Q: The target is an ASCH domain-containing protein from a Verrucomicrobiota bacterium: MRTFLRRSKDATLAFTARVASNRWLKGIGEMTELSIDTKRRRVRVRLELLGEAEPIEVDITKYSLKNKESAARLTIEEATASREWLAVALREFVVGRTIDLPAKAGTLLKLLT

The starting nanobody, numbered sequentially, is: QVQLQESGGGLVQAGGSLRLSCAASGSISGIIGTGWYRQAPGKQRELLASIFGDGNTNYADSVKDRFTISRDNAKNTVYLQINSLKPEDTAVYYCNSLKLGRDFGFDDYWGQGTQVTVSS

A: Every structure and binding change here is computed, not measured.

Q: How does F106I in the binder's CDR3 change predicted affinity?

A: F106 has no assignable contacts, since the starting design has no reliable pose. The mutation is predicted to lower affinity. The mutant's placement is also uncertain, so contacts cannot say why.

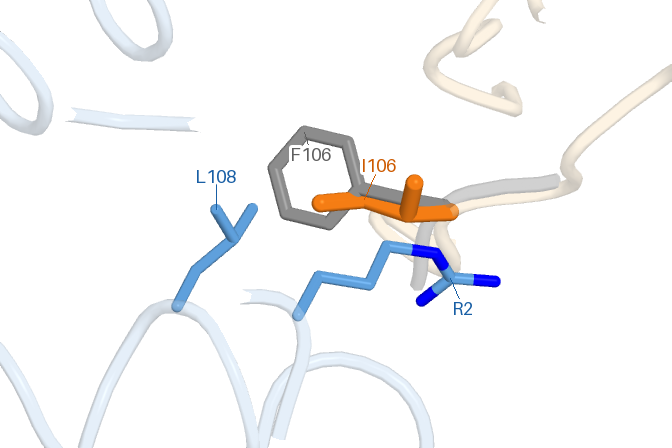
F106I near target R2 and L108, parent overlaid on the mutant's pose, with the old side chain gray, the new orange and the target blue. These views use one predicted model apiece and draw its polar contacts as dashes; a bond that most other predictions lack is treated as absent in the text.

Q: Is T34F/F52Y/F104M an upgrade or a downgrade?

A: A predicted downgrade. Neither design docks convincingly, leaving the cause unclear. The start remains the parent.

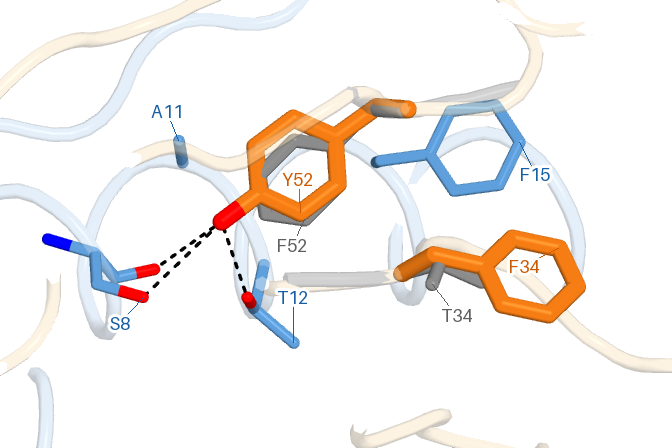
F52Y and T34F near target S8, T12 and F15, parent overlaid.

Q: What does G30E/N56Y/R102V do to the strength of the modelled complex?

A: It is predicted to strengthen it greatly, and becomes the parent. A defined pose emerges: E30 forms a salt bridge with target R23, which V102 grazes. Y56 lies against target R7, S8, K9, T12 and L112, hydrogen-bonding to the L112 backbone. Charge pairing and aromatic packing plausibly help, though no mutation is isolated.

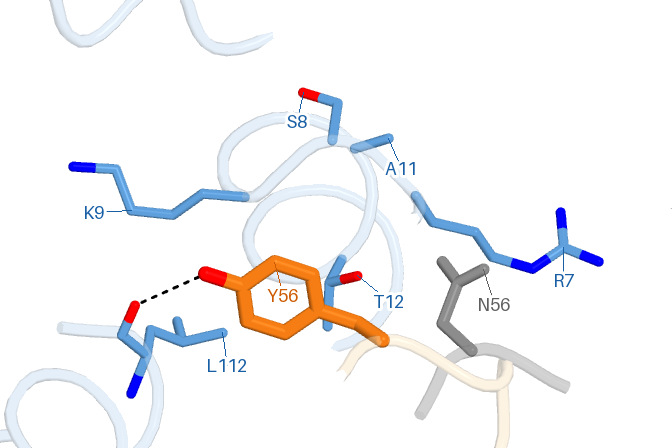
N56Y among target R7, S8, K9, T12 and L112.

Q: Is G35M worth synthesizing, judging by predicted binding?

A: G35 only brushes target L111. No, predicted binding is far worse. Methionine presses against L111, and binder D54 reaches target F15, but binder S50 loses L111 and L47 loses target K110. The added bulk may push its neighbours off.

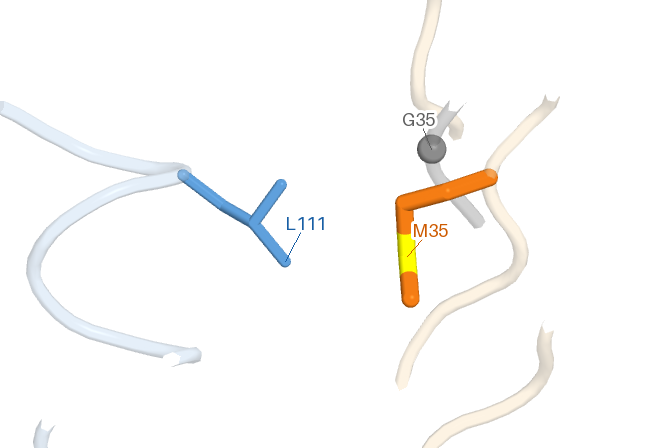
G35M beside target L111.

Q: Predict the outcome of Y56F on complex formation.

A: Y56 covers target R7 to K9, T12 and L112, bonding to the last. Complex formation is predicted to be about unaffected, and the parent keeps tyrosine. Phenylalanine retains most of the packing but loses R7 and the hydrogen bond, while binder D54 loses its backbone bond to R7. The hydroxyl appears dispensable.

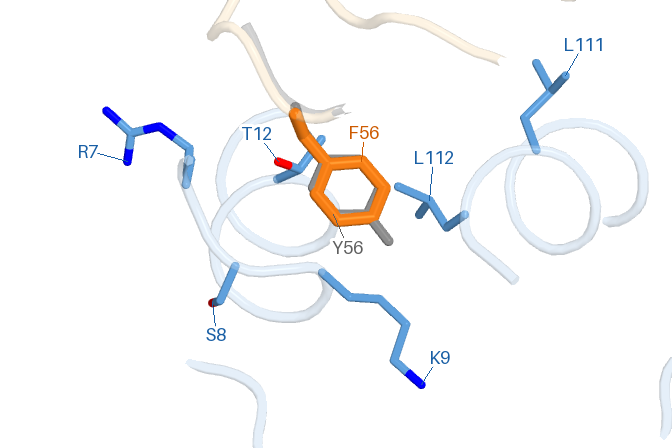
Y56F beside target S8, K9, T12 and L112.

Q: Classify predicted binding after E30L/F104Y/D108P as increased, decreased or unchanged.

A: E30 and D108 form salt bridges with target R23 and K104, while F104 rests on target A20, W24 and P102. Predicted binding is sharply decreased, with no dependable pose. Removing both charge pairs may contribute.

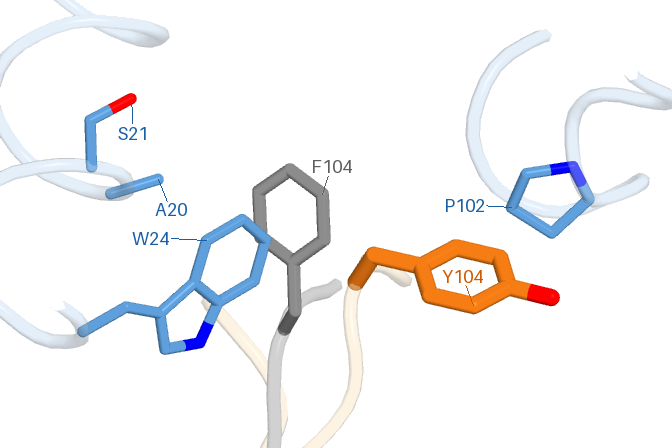
F104Y near target A20, W24 and P102.

Q: How does D54G/N58Y/F104W change computed affinity?

A: D54 hydrogen-bonds to target R7 and T12, N58 bonds to the target T113 backbone, and F104 meets the patch around target W24. Predicted affinity falls steeply, and placement becomes uncertain. Lost polar anchors or crowding by larger rings could be responsible.

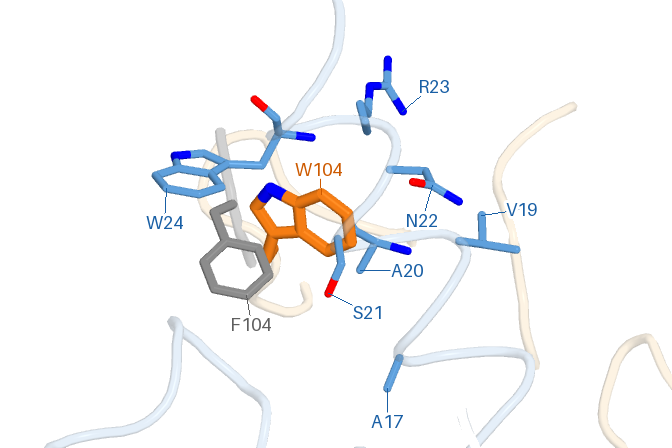
F104W overlaid on the parent's pose, near target A20, R23 and W24.

Q: Is I32W/L98D/L100P an upgrade or a downgrade?

A: I32 skims target T16 and L108, L98 sits against target T107, L108 and L111, and L100 against target A20 and R23. A large predicted downgrade. The binder docks differently: W32 meets target T12, D98 has no stable partner and P100 grazes R23. Aspartate probably suits the leucine-rich surface poorly, though the other mutations may share the blame.

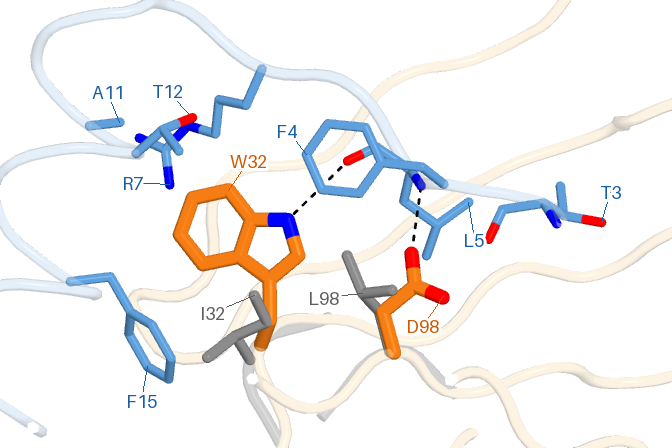
I32W and L98D near target F4, R7, T12 and F15, parent overlaid.

Q: What is F52Q expected to do to the strength of the complex?

A: F52 nestles among target T12, L108, L111 and L112. The modelled complex weakens greatly. In a changed pose, glutamine touches target L5 and hydrogen-bonds to R7. A polar amide apparently cannot replace the ring in that hydrophobic cluster.

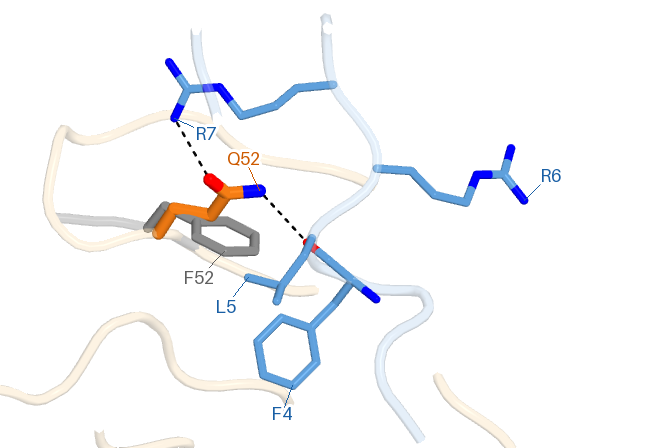
F52Q near target L5 and R7, parent overlaid.

Q: Is Y56F/N58G/F106R worth making if my goal is higher predicted affinity?

A: Y56 and N58 bond to the target backbone at L112 and T113. F106 contacts target T16, A20, K104, A105 and L108, and pairs backbones with target A103. No, it is expected to bind far worse, without a settled pose. Since Y56F alone is predicted to be about neutral, suspicion falls on the lost amide and the charge entering a largely nonpolar site.

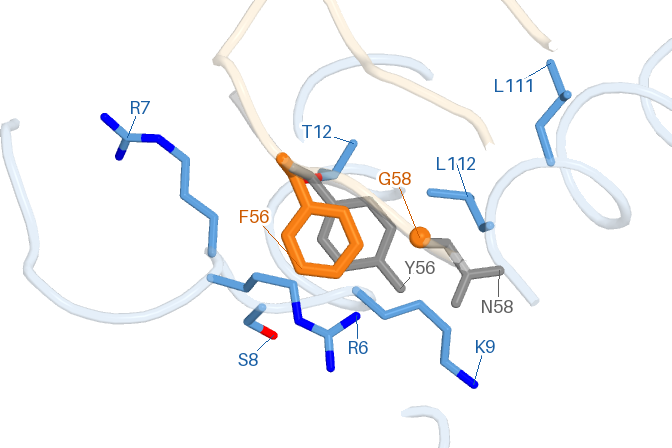
Y56F and N58G overlaid on the parent's pose, near target K9, L111 and L112.

Q: Predict how E30I/Y56N/F106Y affects complex formation.

A: E30 pairs with target R23, Y56 spans target K9 and L112, and F106 lies between target A20 and L108. Complex formation is predicted to be strongly disfavoured. No clear pose remains, perhaps because a salt bridge and a ring disappear while a hydroxyl enters nonpolar surroundings.

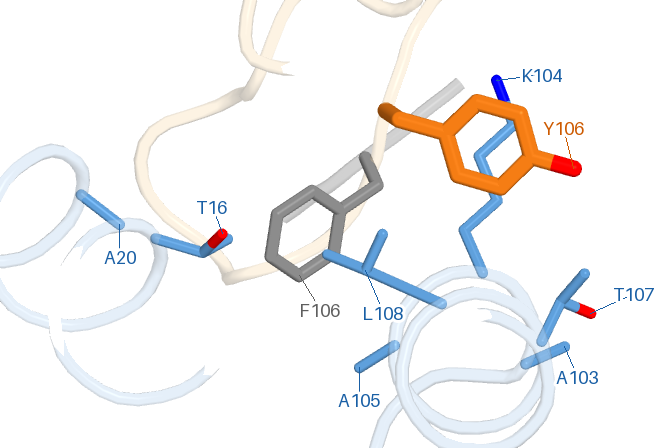
F106Y among target T16, A20, K104 and L108.

Q: How would you classify the effect of N58L on computed binding?

A: N58 touches target T113 and hydrogen-bonds to its backbone. Predicted binding is greatly decreased, and the pose becomes unreliable. Leucine is similar in size but its side chain cannot hydrogen-bond, suggesting that this polar link matters.

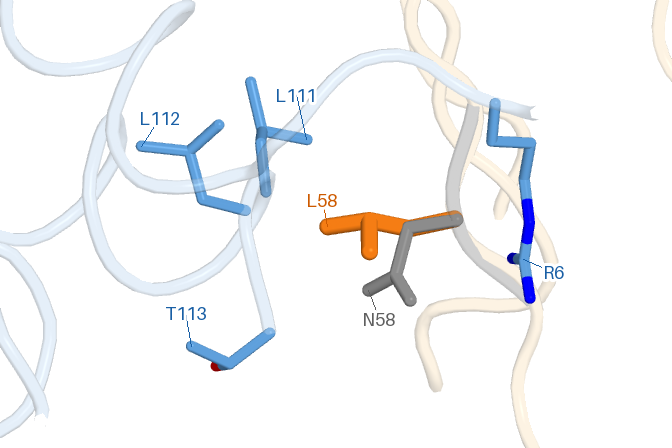
N58L overlaid on the parent's pose, near target L111, L112 and T113.

Q: How is L98F expected to change affinity?

A: L98 contacts target T107, L108 and L111. Predicted affinity drops substantially. Phenylalanine keeps those partners, and binder I32 and N58 gain contacts, but binder F106 loses target T16 and A20, and L47 loses target K110. The ring may wedge the surfaces apart.

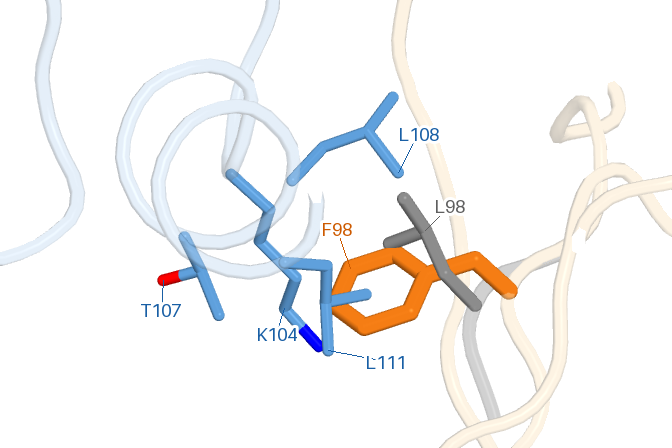
L98F against target T107, L108 and L111.

Q: Is S50W/L98Y/L100D an upgrade or a downgrade?

A: S50 hydrogen-bonds to the target L111 backbone, L98 leans on the same helix, and L100 meets target A20 and R23. A severe predicted downgrade, with no trustworthy pose. Two large rings may crowd L111, while aspartate sacrifices hydrophobic packing.

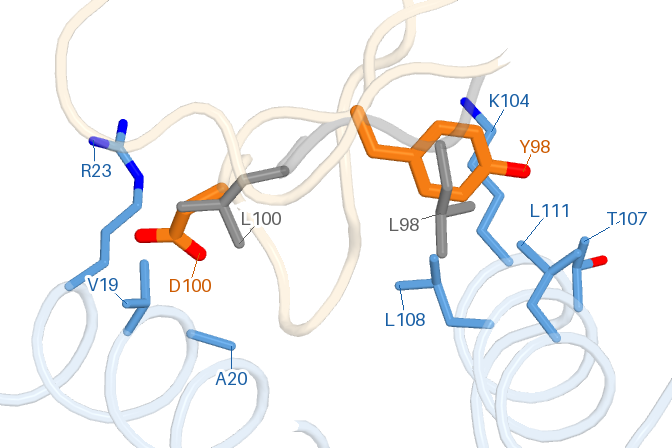
L98Y and L100D near target A20, R23, L108 and L111.

Q: What does E30I/Y56H/L100A do to the strength of the modelled complex?

A: E30 and L100 both engage target R23, and Y56 covers the patch around target K9. The complex is predicted to weaken greatly and cannot be placed reliably. Losing the salt bridge while shrinking two packing residues is a plausible cause.

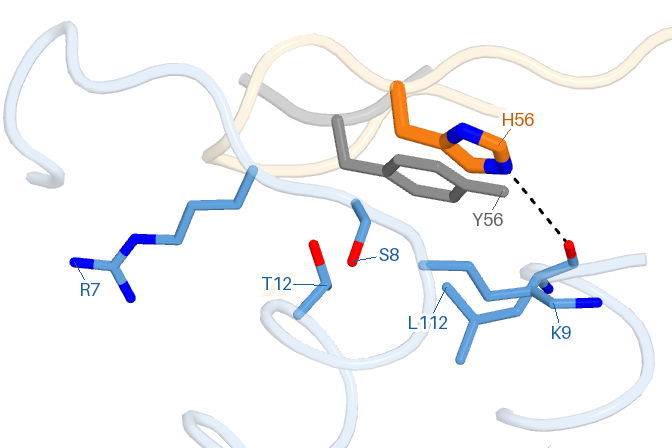
Y56H near target R7, K9, T12 and L112.

Q: Going by predicted affinity, is G33A/D103A/F104P worth synthesizing?

A: G33 and D103 have no consistent partners, while F104 touches target A20, W24 and P102. Yes, predicted binding improves, and this becomes the parent. Binder A33 and A103 lightly touch target L111 and W24, respectively. P104 rests on W24, though binder F106 loses target T16. Contacts hardly explain the gain; alanine and proline might stiffen the loops.

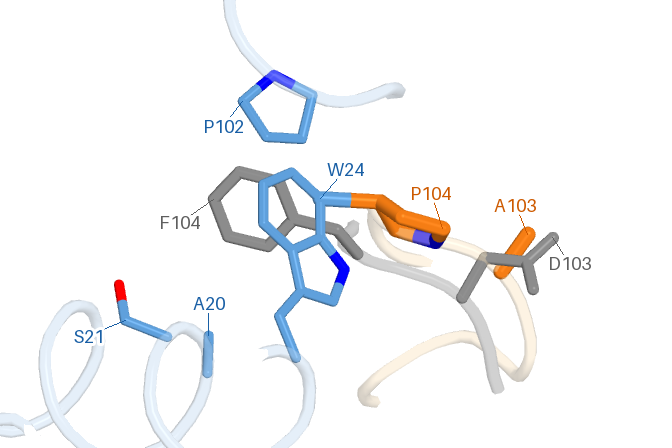
F104P and D103A near target A20, W24 and P102.

Q: Predict the outcome of I32V/N58L/P104V on complex formation.

A: I32 grazes target T16 and L108, N58 bonds to target T113, and P104 sits on target W24. Complex formation is predicted to be disfavoured. V32 meets T16, L58 meets target L111, and V104 contacts target W24 and P102. Despite some new packing elsewhere, the T113 bond disappears and binder L47 and S50 release L111. Lost hydrogen bonds may be the cost, consistent with N58L alone.

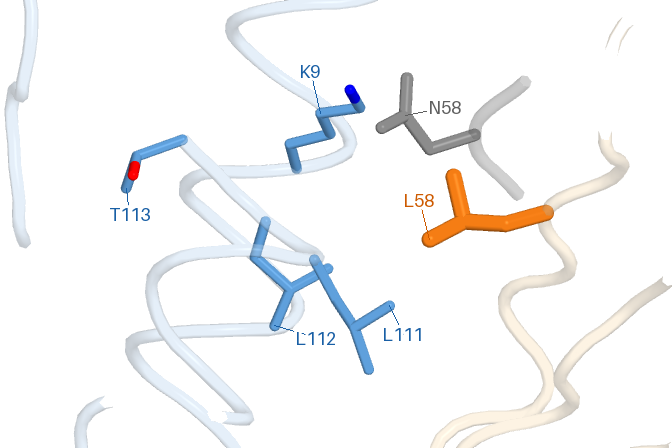
N58L near target K9, L111 and T113.

Q: Classify computed binding after L100F as increased, decreased or unchanged.

A: In this parent, L100 contacts target A20. Predicted binding is increased, and the mutation is kept. F100 spreads across target T16, V19, A20 and R23. Binder A103 now settles against target R23 and W24, and P104 reaches target P102. The broader ring probably covers this helix face more fully.

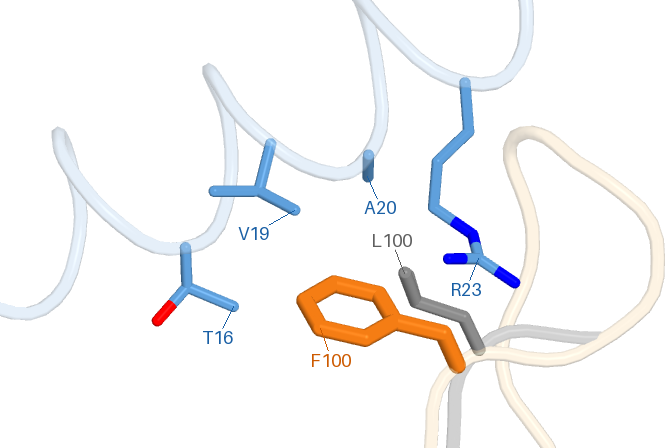
L100F against target T16, V19, A20 and R23.

Q: Which design comes out best overall?

A: The one carrying G30E, G33A, N56Y, L100F, R102V, D103A and F104P, with a confidently modelled interface and far better predicted binding than the start: QVQLQESGGGLVQAGGSLRLSCAASGSISEIIATGWYRQAPGKQRELLASIFGDGYTNYADSVKDRFTISRDNAKNTVYLQINSLKPEDTAVYYCNSLKFGVAPGFDDYWGQGTQVTVSS

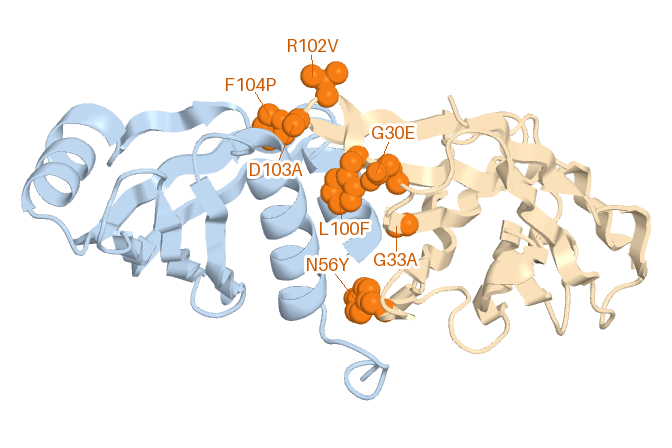
The final complex, target pale blue and binder pale orange, with side chains that differ from the start as orange spheres.

Q: What does this target want from a binder?

A: The predictions favour hydrophobic coverage of its helices around T16 to W24 and T107 to L112. On the binder, that means phenylalanine at 52, 100 and 106, leucine at 98, and tyrosine or phenylalanine at 56. Compact A103 and P104 fit against target W24.

Around that core, they favour polar anchors: binder S50 and N58 bonding to the target's C-terminal backbone, and acidic E30, D54 and D108 facing target R23, R7 and K104. Of these anchors, only N58 is tested alone.

They argue against extra bulk at binder 35 or 98, glutamine at 52 and leucine at 58. A larger side chain seems useful where it extends coverage, as at 100, and costly where it displaces its neighbours' contacts.